# Mutating an antibody Fv against a Pseudomonas carrier domain-containing protein

The target is a carrier domain-containing protein from Pseudomonas.

Target sequence: MNSAQVQEEVSLLWRKVLPEGEFDQYSDFISAGGNSLKVISLFVQIMKKFNVKLEIKNFARLNTINNQADFISNEIRRRNA

Starting Fv, with heavy chain (HC) and light chain (LC) each numbered sequentially: VH: QVQLQESGAEVMKPGASVKISCKATGYSILDYWMEWMKQRPGGGLEYIGEISYLFGLAYYNEKFKGKATFTADTSSNTAYMQLSSLTSEDSAVYYCAREESDDEYWGQGTTLTVSS VL: DIELTQSPATLSVTPGDSVSLSCRASQSVGRSLHWYQQKSHEPPRLLIKYVNELQSGIPSRFSGSGSGTDFTLSINSVETEDFGMYFCGQRDPFPLTFGGGTKLEIK

Backbone model:
Amino acid sequence: MNSAQVQEEVSLLWRKVLPEGEFDQYSDFISAGGNSLKVISLFVQIMKKFNVKLEIKNFARLNTINNQADFISNEIRRRNA
Amino acid sequence: QVQLQESGAEVMKPGASVKISCKATGYSILDYWMEWMKQRPGGGLEYIGEISYLFGLAYYNEKFKGKATFTADTSSNTAYMQLSSLTSEDSAVYYCAREESDDEYWGQGTTLTVSS
Amino acid sequence: DIELTQSPATLSVTPGDSVSLSCRASQSVGRSLHWYQQKSHEPPRLLIKYVNELQSGIPSRFSGSGSGTDFTLSINSVETEDFGMYFCGQRDPFPLTFGGGTKLEIK
């Protein structure tokens, strides 16, 4: 899965968690209508979708689709490179 | 600063159950995944599974499904692993460990002896 | 499950010698291969993640190489504190599995 595909899949997960939210790849999840429960739900779905492990303490740096996709892509690369 | 303190050695009879504790200090067990490992005398390490208490996700090695169960008491920041229906094959040292991308912390181990 | 085979089982050396420890996987694990050290009556200690990423506080005389199925832990100029057991472990695919270990002992 390439970087663009990861970003698209993460965007789809955001739409599921924030069905009435307006956002793009640079939007902050909390500002787009998220909260702590929705962060947990989003992270569970990301971990299941991409088979990666996430830690809640780092949410501040994983707060946008772009940052989440970069993290996921790097984890997949590190696993396989 | 980060420390995982496991419960003391146990001597158990076959058929019993045991609950091994892993008390964390220096961090919250809600913030990180916790892994559990088994090491038999003279043998290598076996992975039992891992759990995130915050996310409510547990992954068990198929060999330990029905044998091991992960729980916690978050108010005391303590993780637990219960082993059921003990046999002599369960005699081993059991470790809890906190994994993160750059660091890993292990408990000191809990020795379990199952004998008639 | 992935079987990891370590060789030799025991390696007897004099301090100052350089050594290589082998780990072979039953199928490719990519770069998801890690090295641990265990001294008597202590828990394992992570040395190297992802083949060659040296962990904080681990001396630079330790290094790792390999990919796919064949991996090597190298110790340049073994010191007396290095004697003990060495395990390889893989984390992808699930479940995590470990090798049987190599004992590094004084000659």
């Amino acid at each position: 899965m390439n970087s663009a595909q990861v970003q698209e899949e993460v965007s789809l997960l955001w739409r599921k968690v924030l069905p009435e939210g307006e956002f793009d790849q640079y939007s902050d999840f909390i500002s787009a209508g998220g909260n702590s429960l929705k962060v947990i739900s989003l992270f569970v779905q990301i971990m299941k979708k991409f088979n990666v492990k996430l830690e809640i303490k780092n949410f501040a740096r994983l707060n946008t689709i772009n940052n989440q996709a970069d993290f996921i892509s790097n984890e997949i690369r590190r696993r396989n490179a | 600063q980060v420390q995982l303190q496991e419960s003391g050695a146990e001597v158990m009879k076959p058929g019993a159950s045991v609950k091994i504790s892993c008390k964390a200090t220096g961090y919250s067990i809600l913030d990180y995944w916790m892994e559990w490992m088994k090491q038999r005398p003279g043998g290598g390490l076996e992975y039992i599974g891992e759990i995130s208490y915050l996310f409510g996700l547990a992954y068990y090695n198929e060999k330990f499904k029905g044998k091991a169960t992960f729980t916690a008491d978050t108010s005391s920041n303590t993780a637990y692993m219960q082993l059921s229906s003990l046999t002599s094959e369960d005699s081993a040292v059991y470790y809890c460990a906190r994994e993160e991308s750059d660091d890993e912390y292990w408990g000191q181990g809990t020795t379990l002896t199952v004998s008639s | 499950d992935i079987e990891l085979t370590q060789s030799p089982a025991t390696l007897s050396v004099t301090p100052g010698d350089s050594v290589s420890l082998s780990c072979r996987a039953s199928q490719s694990v990519g770069r998801s291969l890690h090295w641990y050290q265990q001294k008597s009556h202590e828990p394992p200690r992570l040395l190297i993640k992802y083949v060659n990423e040296l962990q904080s506080g681990i001396p630079s005389r330790f290094s790792g190489s390999g990919s796919g199925t064949d991996f090597t832990l190298s110790i340049n100029s073994v010191e007396t504190e290095d004697f003990g057991m060495y395990f390889c472990g893989q984390r992808d695919p699930f479940p995590l599995t470990f090798g049987g270990g190599t004992k590094l002992e004084i000659k």

All structures and changes in binding described here come from computation, and none has been measured.

## Round 1: LC Y50R

LC Y50R scores below the starting design. Tyr50, in CDR-L2, rests against the target's Arg78, whereas the arginine variant cannot be docked with confidence. An aromatic ring is a good partner for an arginine side chain, and replacing it with another positive charge probably turns attraction into repulsion. The starting design remains the parent sequence.

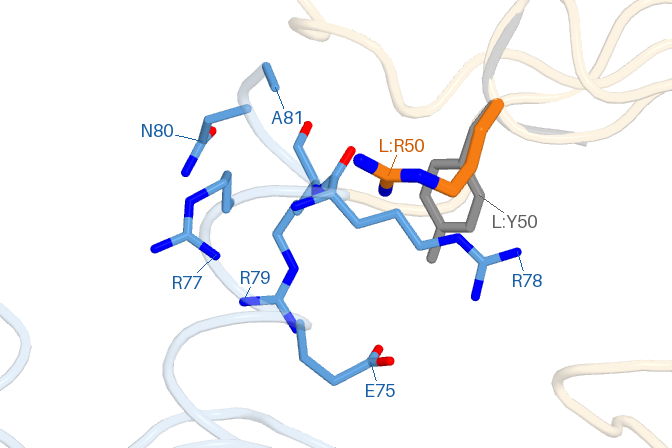
LC Y50R is overlaid on the parent's pose near target Arg78 and Arg79, with the old side chain gray, the new one orange and target residues blue. Throughout, dashed lines are the polar contacts of just the one model drawn; the text counts only contacts that most of the models share.

## Round 2: HC W33F

The predicted effect of HC W33F is negative. Trp33, in CDR-H1, lies against the target's Met47 and Lys53 and hydrogen-bonds to the backbone of target Leu54. With phenylalanine, the binding geometry becomes uncertain. The smaller ring lacks the indole NH, so it likely gives up both the hydrogen bond and some packing. Trp33 stays.

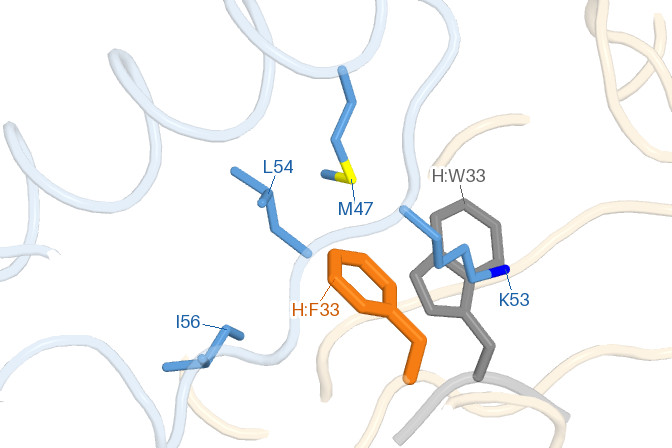
HC W33F is shown with target Met47, Lys53 and Leu54.

## Round 3: LC G30E

The LC G30E variant is predicted to bind more weakly than the parent sequence. Gly30, in CDR-L1, only grazes the target's Arg79, and no reliable complex emerges with glutamate. An acid near an arginine looks attractive, but the loop may need glycine's small size or backbone freedom. The contacts do not settle the cause, and the mutation is dropped.

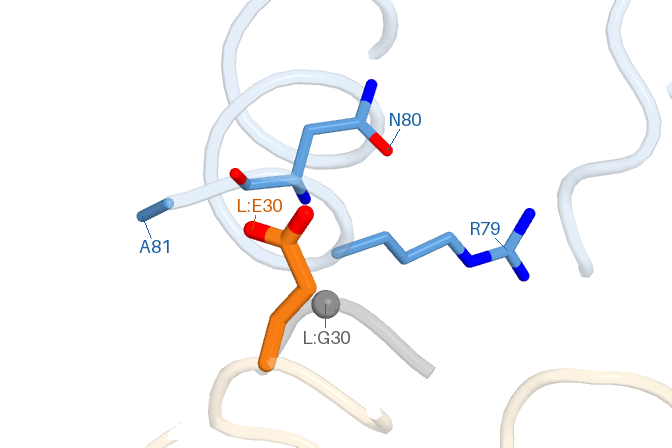
LC G30E appears beside target Arg79, Asn80 and Ala81.

## Round 4: HC Y32N

HC Y32N is predicted to be advantageous. Tyr32, in CDR-H1, leans on the target's Glu55 and Lys57, while the smaller asparagine makes only light contact with Glu55. Reduced contact does not itself explain a gain. One possibility is that these charged target residues are better served by a compact polar neighbor than by a bulky ring. The variant becomes the parent sequence.

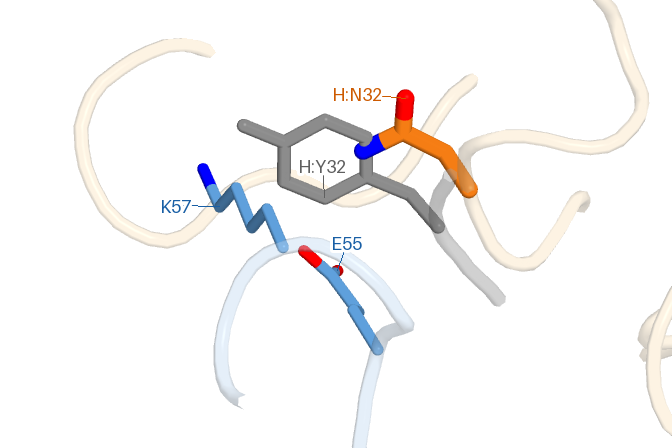
HC Y32N is drawn with target Glu55 and Lys57.

## Round 5: HC F55Y

With HC F55Y, the design scores below the parent sequence. Phe55, in CDR-H2, covers a hydrophobic patch formed by Ile40, Phe43, Val44 and Met47 on a target helix, and also touches target Glu55. The tyrosine variant has no dependable placement. Its added hydroxyl may crowd the patch or become buried without a hydrogen-bonding partner. Phe55 is retained.

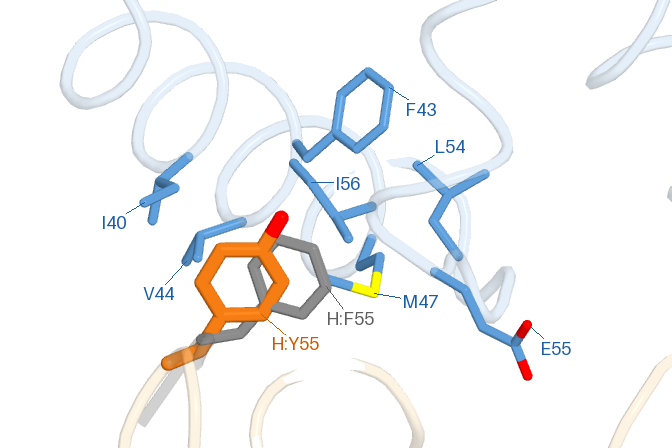
HC F55Y is superimposed on the parent's pose among target Ile40, Phe43, Val44 and Met47.

## Round 6: HC F55M

HC F55M is predicted to be severely damaging. Where Phe55 fits against the helical patch, methionine leaves the modelled complex in doubt. It is hydrophobic, but also flexible and without a broad, flat face. Together with the tyrosine result, this suggests that the patch needs the shape of a ring as well as a nonpolar surface. The parent sequence is unchanged.

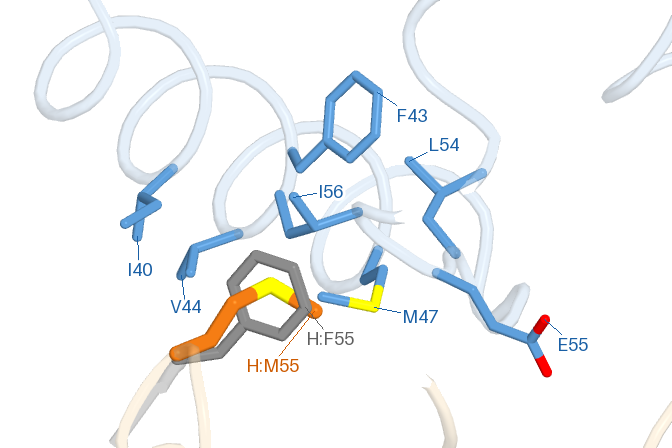
HC F55M is shown against target Ile40, Phe43, Val44 and Met47.

## Round 7: HC W33D

The predicted effect of HC W33D is strongly negative. Tryptophan's contacts with target Met47, Lys53 and Leu54 give way to an unresolved binding mode. Aspartate might seem a natural partner for Lys53, but that lysine already forms salt bridges with HC Glu35, Glu50 and Glu99 in the starting design. Another acid probably adds little while leaving a cavity where the indole was. It is not adopted.

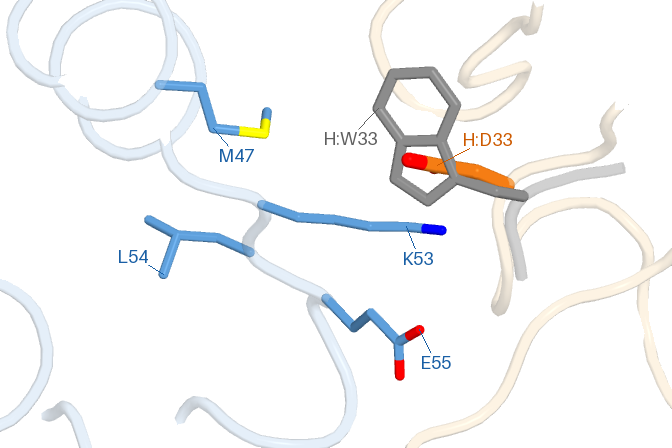
HC W33D appears with target Met47, Lys53, Leu54 and Glu55.

## Round 8: HC W33E

HC W33E scores far below the parent sequence and likewise yields no trustworthy complex. Glutamate reaches farther than aspartate, yet it can neither cover target Met47 as a ring does nor, when charged, donate a hydrogen bond to the target's Leu54 backbone. Extra length apparently cannot make up for those losses, and tryptophan is kept.

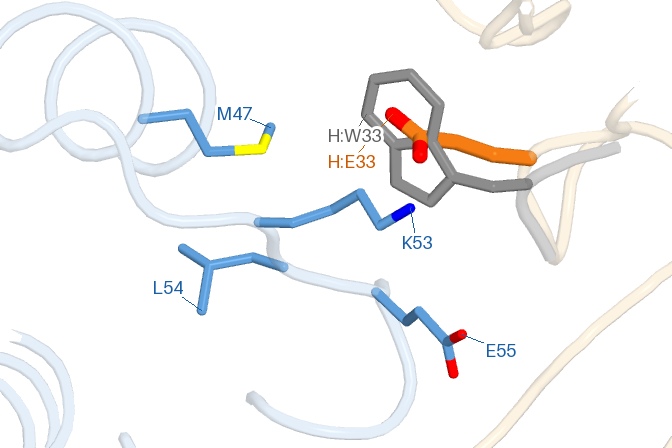
HC W33E is laid over the parent's pose near target Met47, Lys53 and Leu54.

## Round 9: HC E50L

Introducing HC E50L gives a design predicted to bind much more weakly. Glu50, in CDR-H2, forms a salt bridge with the target's Lys53, and the leucine variant cannot be positioned reliably. A lysine held within an interface generally needs polar partners to replace the water it loses. Leucine offers no such compensation, which likely explains the drop. Glu50 remains.

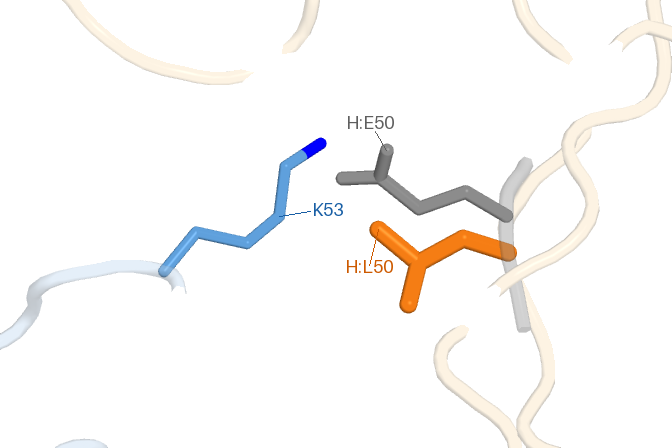
HC E50L is overlaid on the parent's pose next to target Lys53.

## Round 10: HC W33F

HC W33F, now made in the parent sequence carrying HC Asn32, is predicted to be highly damaging. Again the tryptophan's packing and its hydrogen bond to target Leu54 are replaced by an uncertain arrangement. Neither a smaller ring nor an acid has served here, which suggests that the indole's combination of size and hydrogen-bond donor matters. The mutation is discarded.

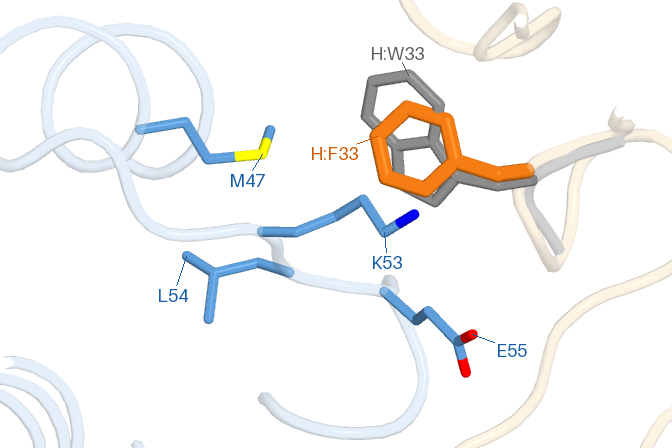
HC W33F is superimposed on the parent's pose beside target Met47, Lys53 and Leu54.

## Round 11: LC R31L

The LC R31L variant is predicted to bind more tightly. Although Arg31, in CDR-L1, touches the target in the starting design, it has no persistent contact in the current parent sequence. Leucine settles against Ala81, the target's last residue. The gain may reflect this small nonpolar contact, the removal of a positive charge near target Arg78 and Arg79, or both. Leu31 is carried forward.

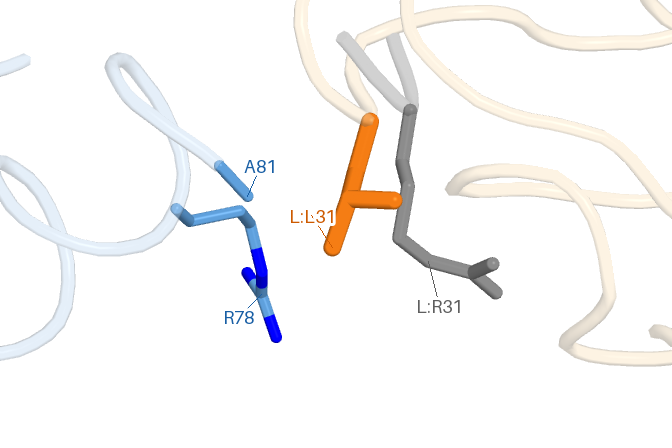
LC R31L is drawn with target Arg78 and Ala81.

## Round 12: HC E100D

For HC E100D, the predicted effect is positive. Glu100, in CDR-H3, rests against the target's Lys57 and forms a salt bridge with it, while lying close to the like-charged target Glu55. Aspartate gives up the packing but keeps the salt bridge, and it too is near Glu55.

The surroundings also change. HC Ser101 gains backbone and side-chain hydrogen bonds to target Glu55, HC Phe55 reaches target Ile56, and HC Asn32 loses a hydrogen bond it makes to Glu55 in the parent sequence. The shorter acid plausibly lets the loop sit more snugly. This variant is the new parent sequence.

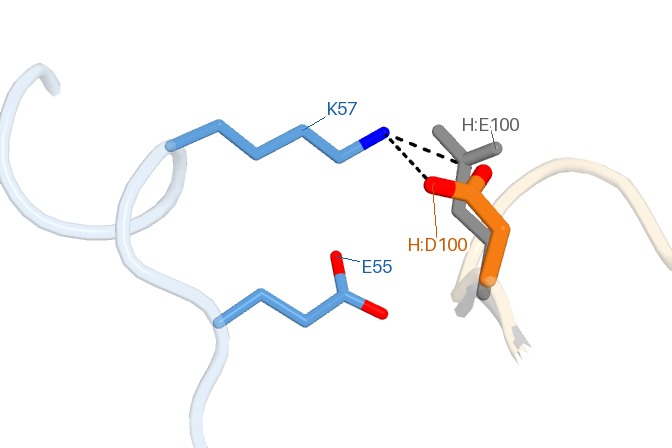
HC E100D is shown with target Glu55 and Lys57.

## Round 13: HC D100V

HC D100V scores well below the parent sequence, a large drop. The salt bridge to target Lys57 disappears, and valine merely brushes target Glu55. The antibody shifts on the target: HC Leu54 leaves target Ile40, HC Phe55 leaves target Ile56, and HC Ser101 loses its backbone hydrogen bond to Glu55. The acid's pairing with Lys57 thus seems to be worth more than any repulsion from Glu55. Asp100 is kept.

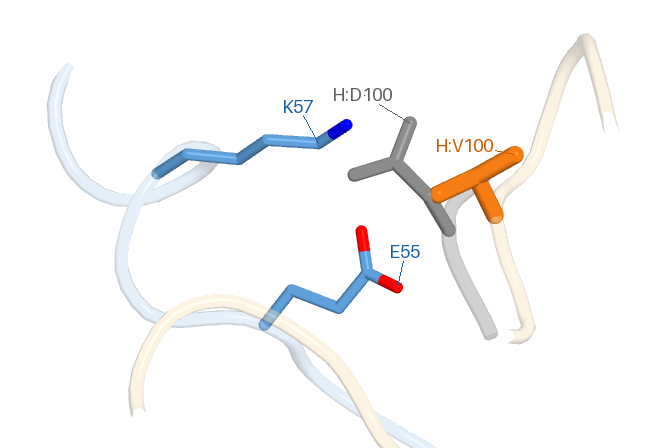
HC D100V appears alongside target Glu55 and Lys57.

## Round 14: HC S101N

Weaker binding is predicted for HC S101N. Ser101, in CDR-H3, hydrogen-bonds to target Glu55 through both backbone and side chain, whereas asparagine only skims target Lys57. HC Asp102 also loses its salt bridge to Lys57, and packing is lost between HC Glu99 and target Lys53 and between HC Phe55 and target Ile56. The larger amide probably does not fit where the hydroxyl does. Ser101 stays.

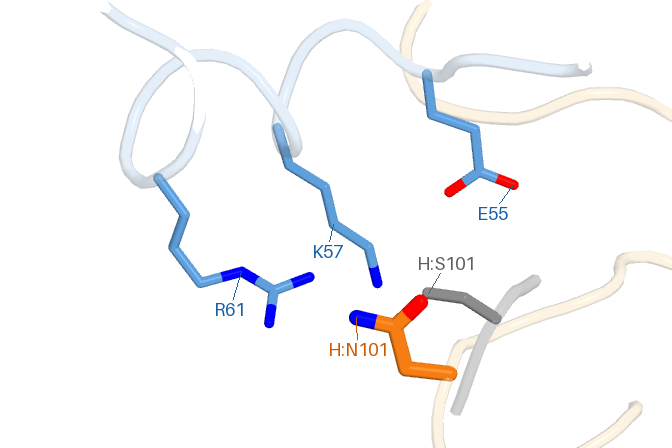
HC S101N is drawn with target Glu55, Lys57 and Arg61.

## Round 15: LC P95S

LC P95S scores above the parent sequence. Neither proline nor serine at this CDR-L3 position makes lasting contact with the target, so the effect appears indirect. Nearby LC Pro93 gains packing against target Asn51 and Arg79, along with a backbone hydrogen bond to target Lys53. Meanwhile, LC Asp92 loses its packing and salt bridge with Arg79, and LC Leu31 stops packing against target Arg78. Removing the proline's constraint may let the loop adopt a better-fitting shape. Ser95 is adopted.

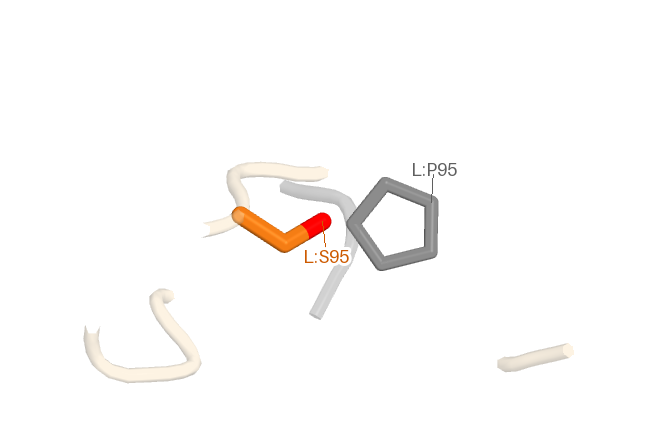
LC P95S is shown with no target residue close enough to be drawn.

## The resulting design

The best design carries HC Y32N + HC E100D + LC R31L + LC P95S. It scores far above the starting design, and its interface is predicted with confidence.

Final sequence: VH: QVQLQESGAEVMKPGASVKISCKATGYSILDNWMEWMKQRPGGGLEYIGEISYLFGLAYYNEKFKGKATFTADTSSNTAYMQLSSLTSEDSAVYYCAREDSDDEYWGQGTTLTVSS VL: DIELTQSPATLSVTPGDSVSLSCRASQSVGLSLHWYQQKSHEPPRLLIKYVNELQSGIPSRFSGSGSGTDFTLSINSVETEDFGMYFCGQRDPFSLTFGGGTKLEIK

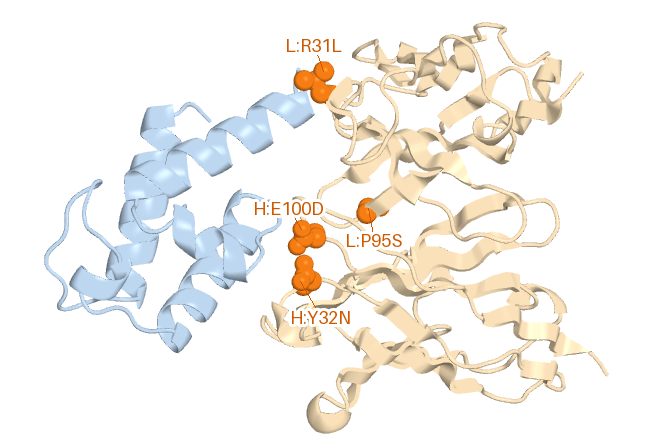
The final complex is shown with the target pale blue, the binder pale orange and the side chains that differ from the start as orange spheres.

## What this target wants from a binder

The predictions favor phenylalanine at HC 55 on the target's patch of Ile40, Phe43, Val44 and Met47, with HC Leu54 alongside. They also favor tryptophan at HC 33, spanning target Met47 and Lys53 and bonding to the target's Leu54 backbone. Even conservative replacements of these aromatics are predicted to be damaging.

The target's lysines are matched by acids: HC Glu50 and Glu99 for Lys53, and HC Asp100 and Asp102 for Lys57. Around target Glu55, compact polar residues score best, namely HC Ser101 and Asn32. Nonpolar replacements at HC 50 or 100, and asparagine at HC 101, are best avoided.

At the target's arginine-rich C-terminus, the predictions favor LC Tyr50 against Arg78, LC Leu31 against Ala81 and glycine over glutamate at LC 30, and they disfavor arginine at LC 31 or 50. LC Pro93 and Phe94 pack against the target's loop around Lys53, with serine preferred to proline at LC 95, apparently for the shape it allows CDR-L3 to take.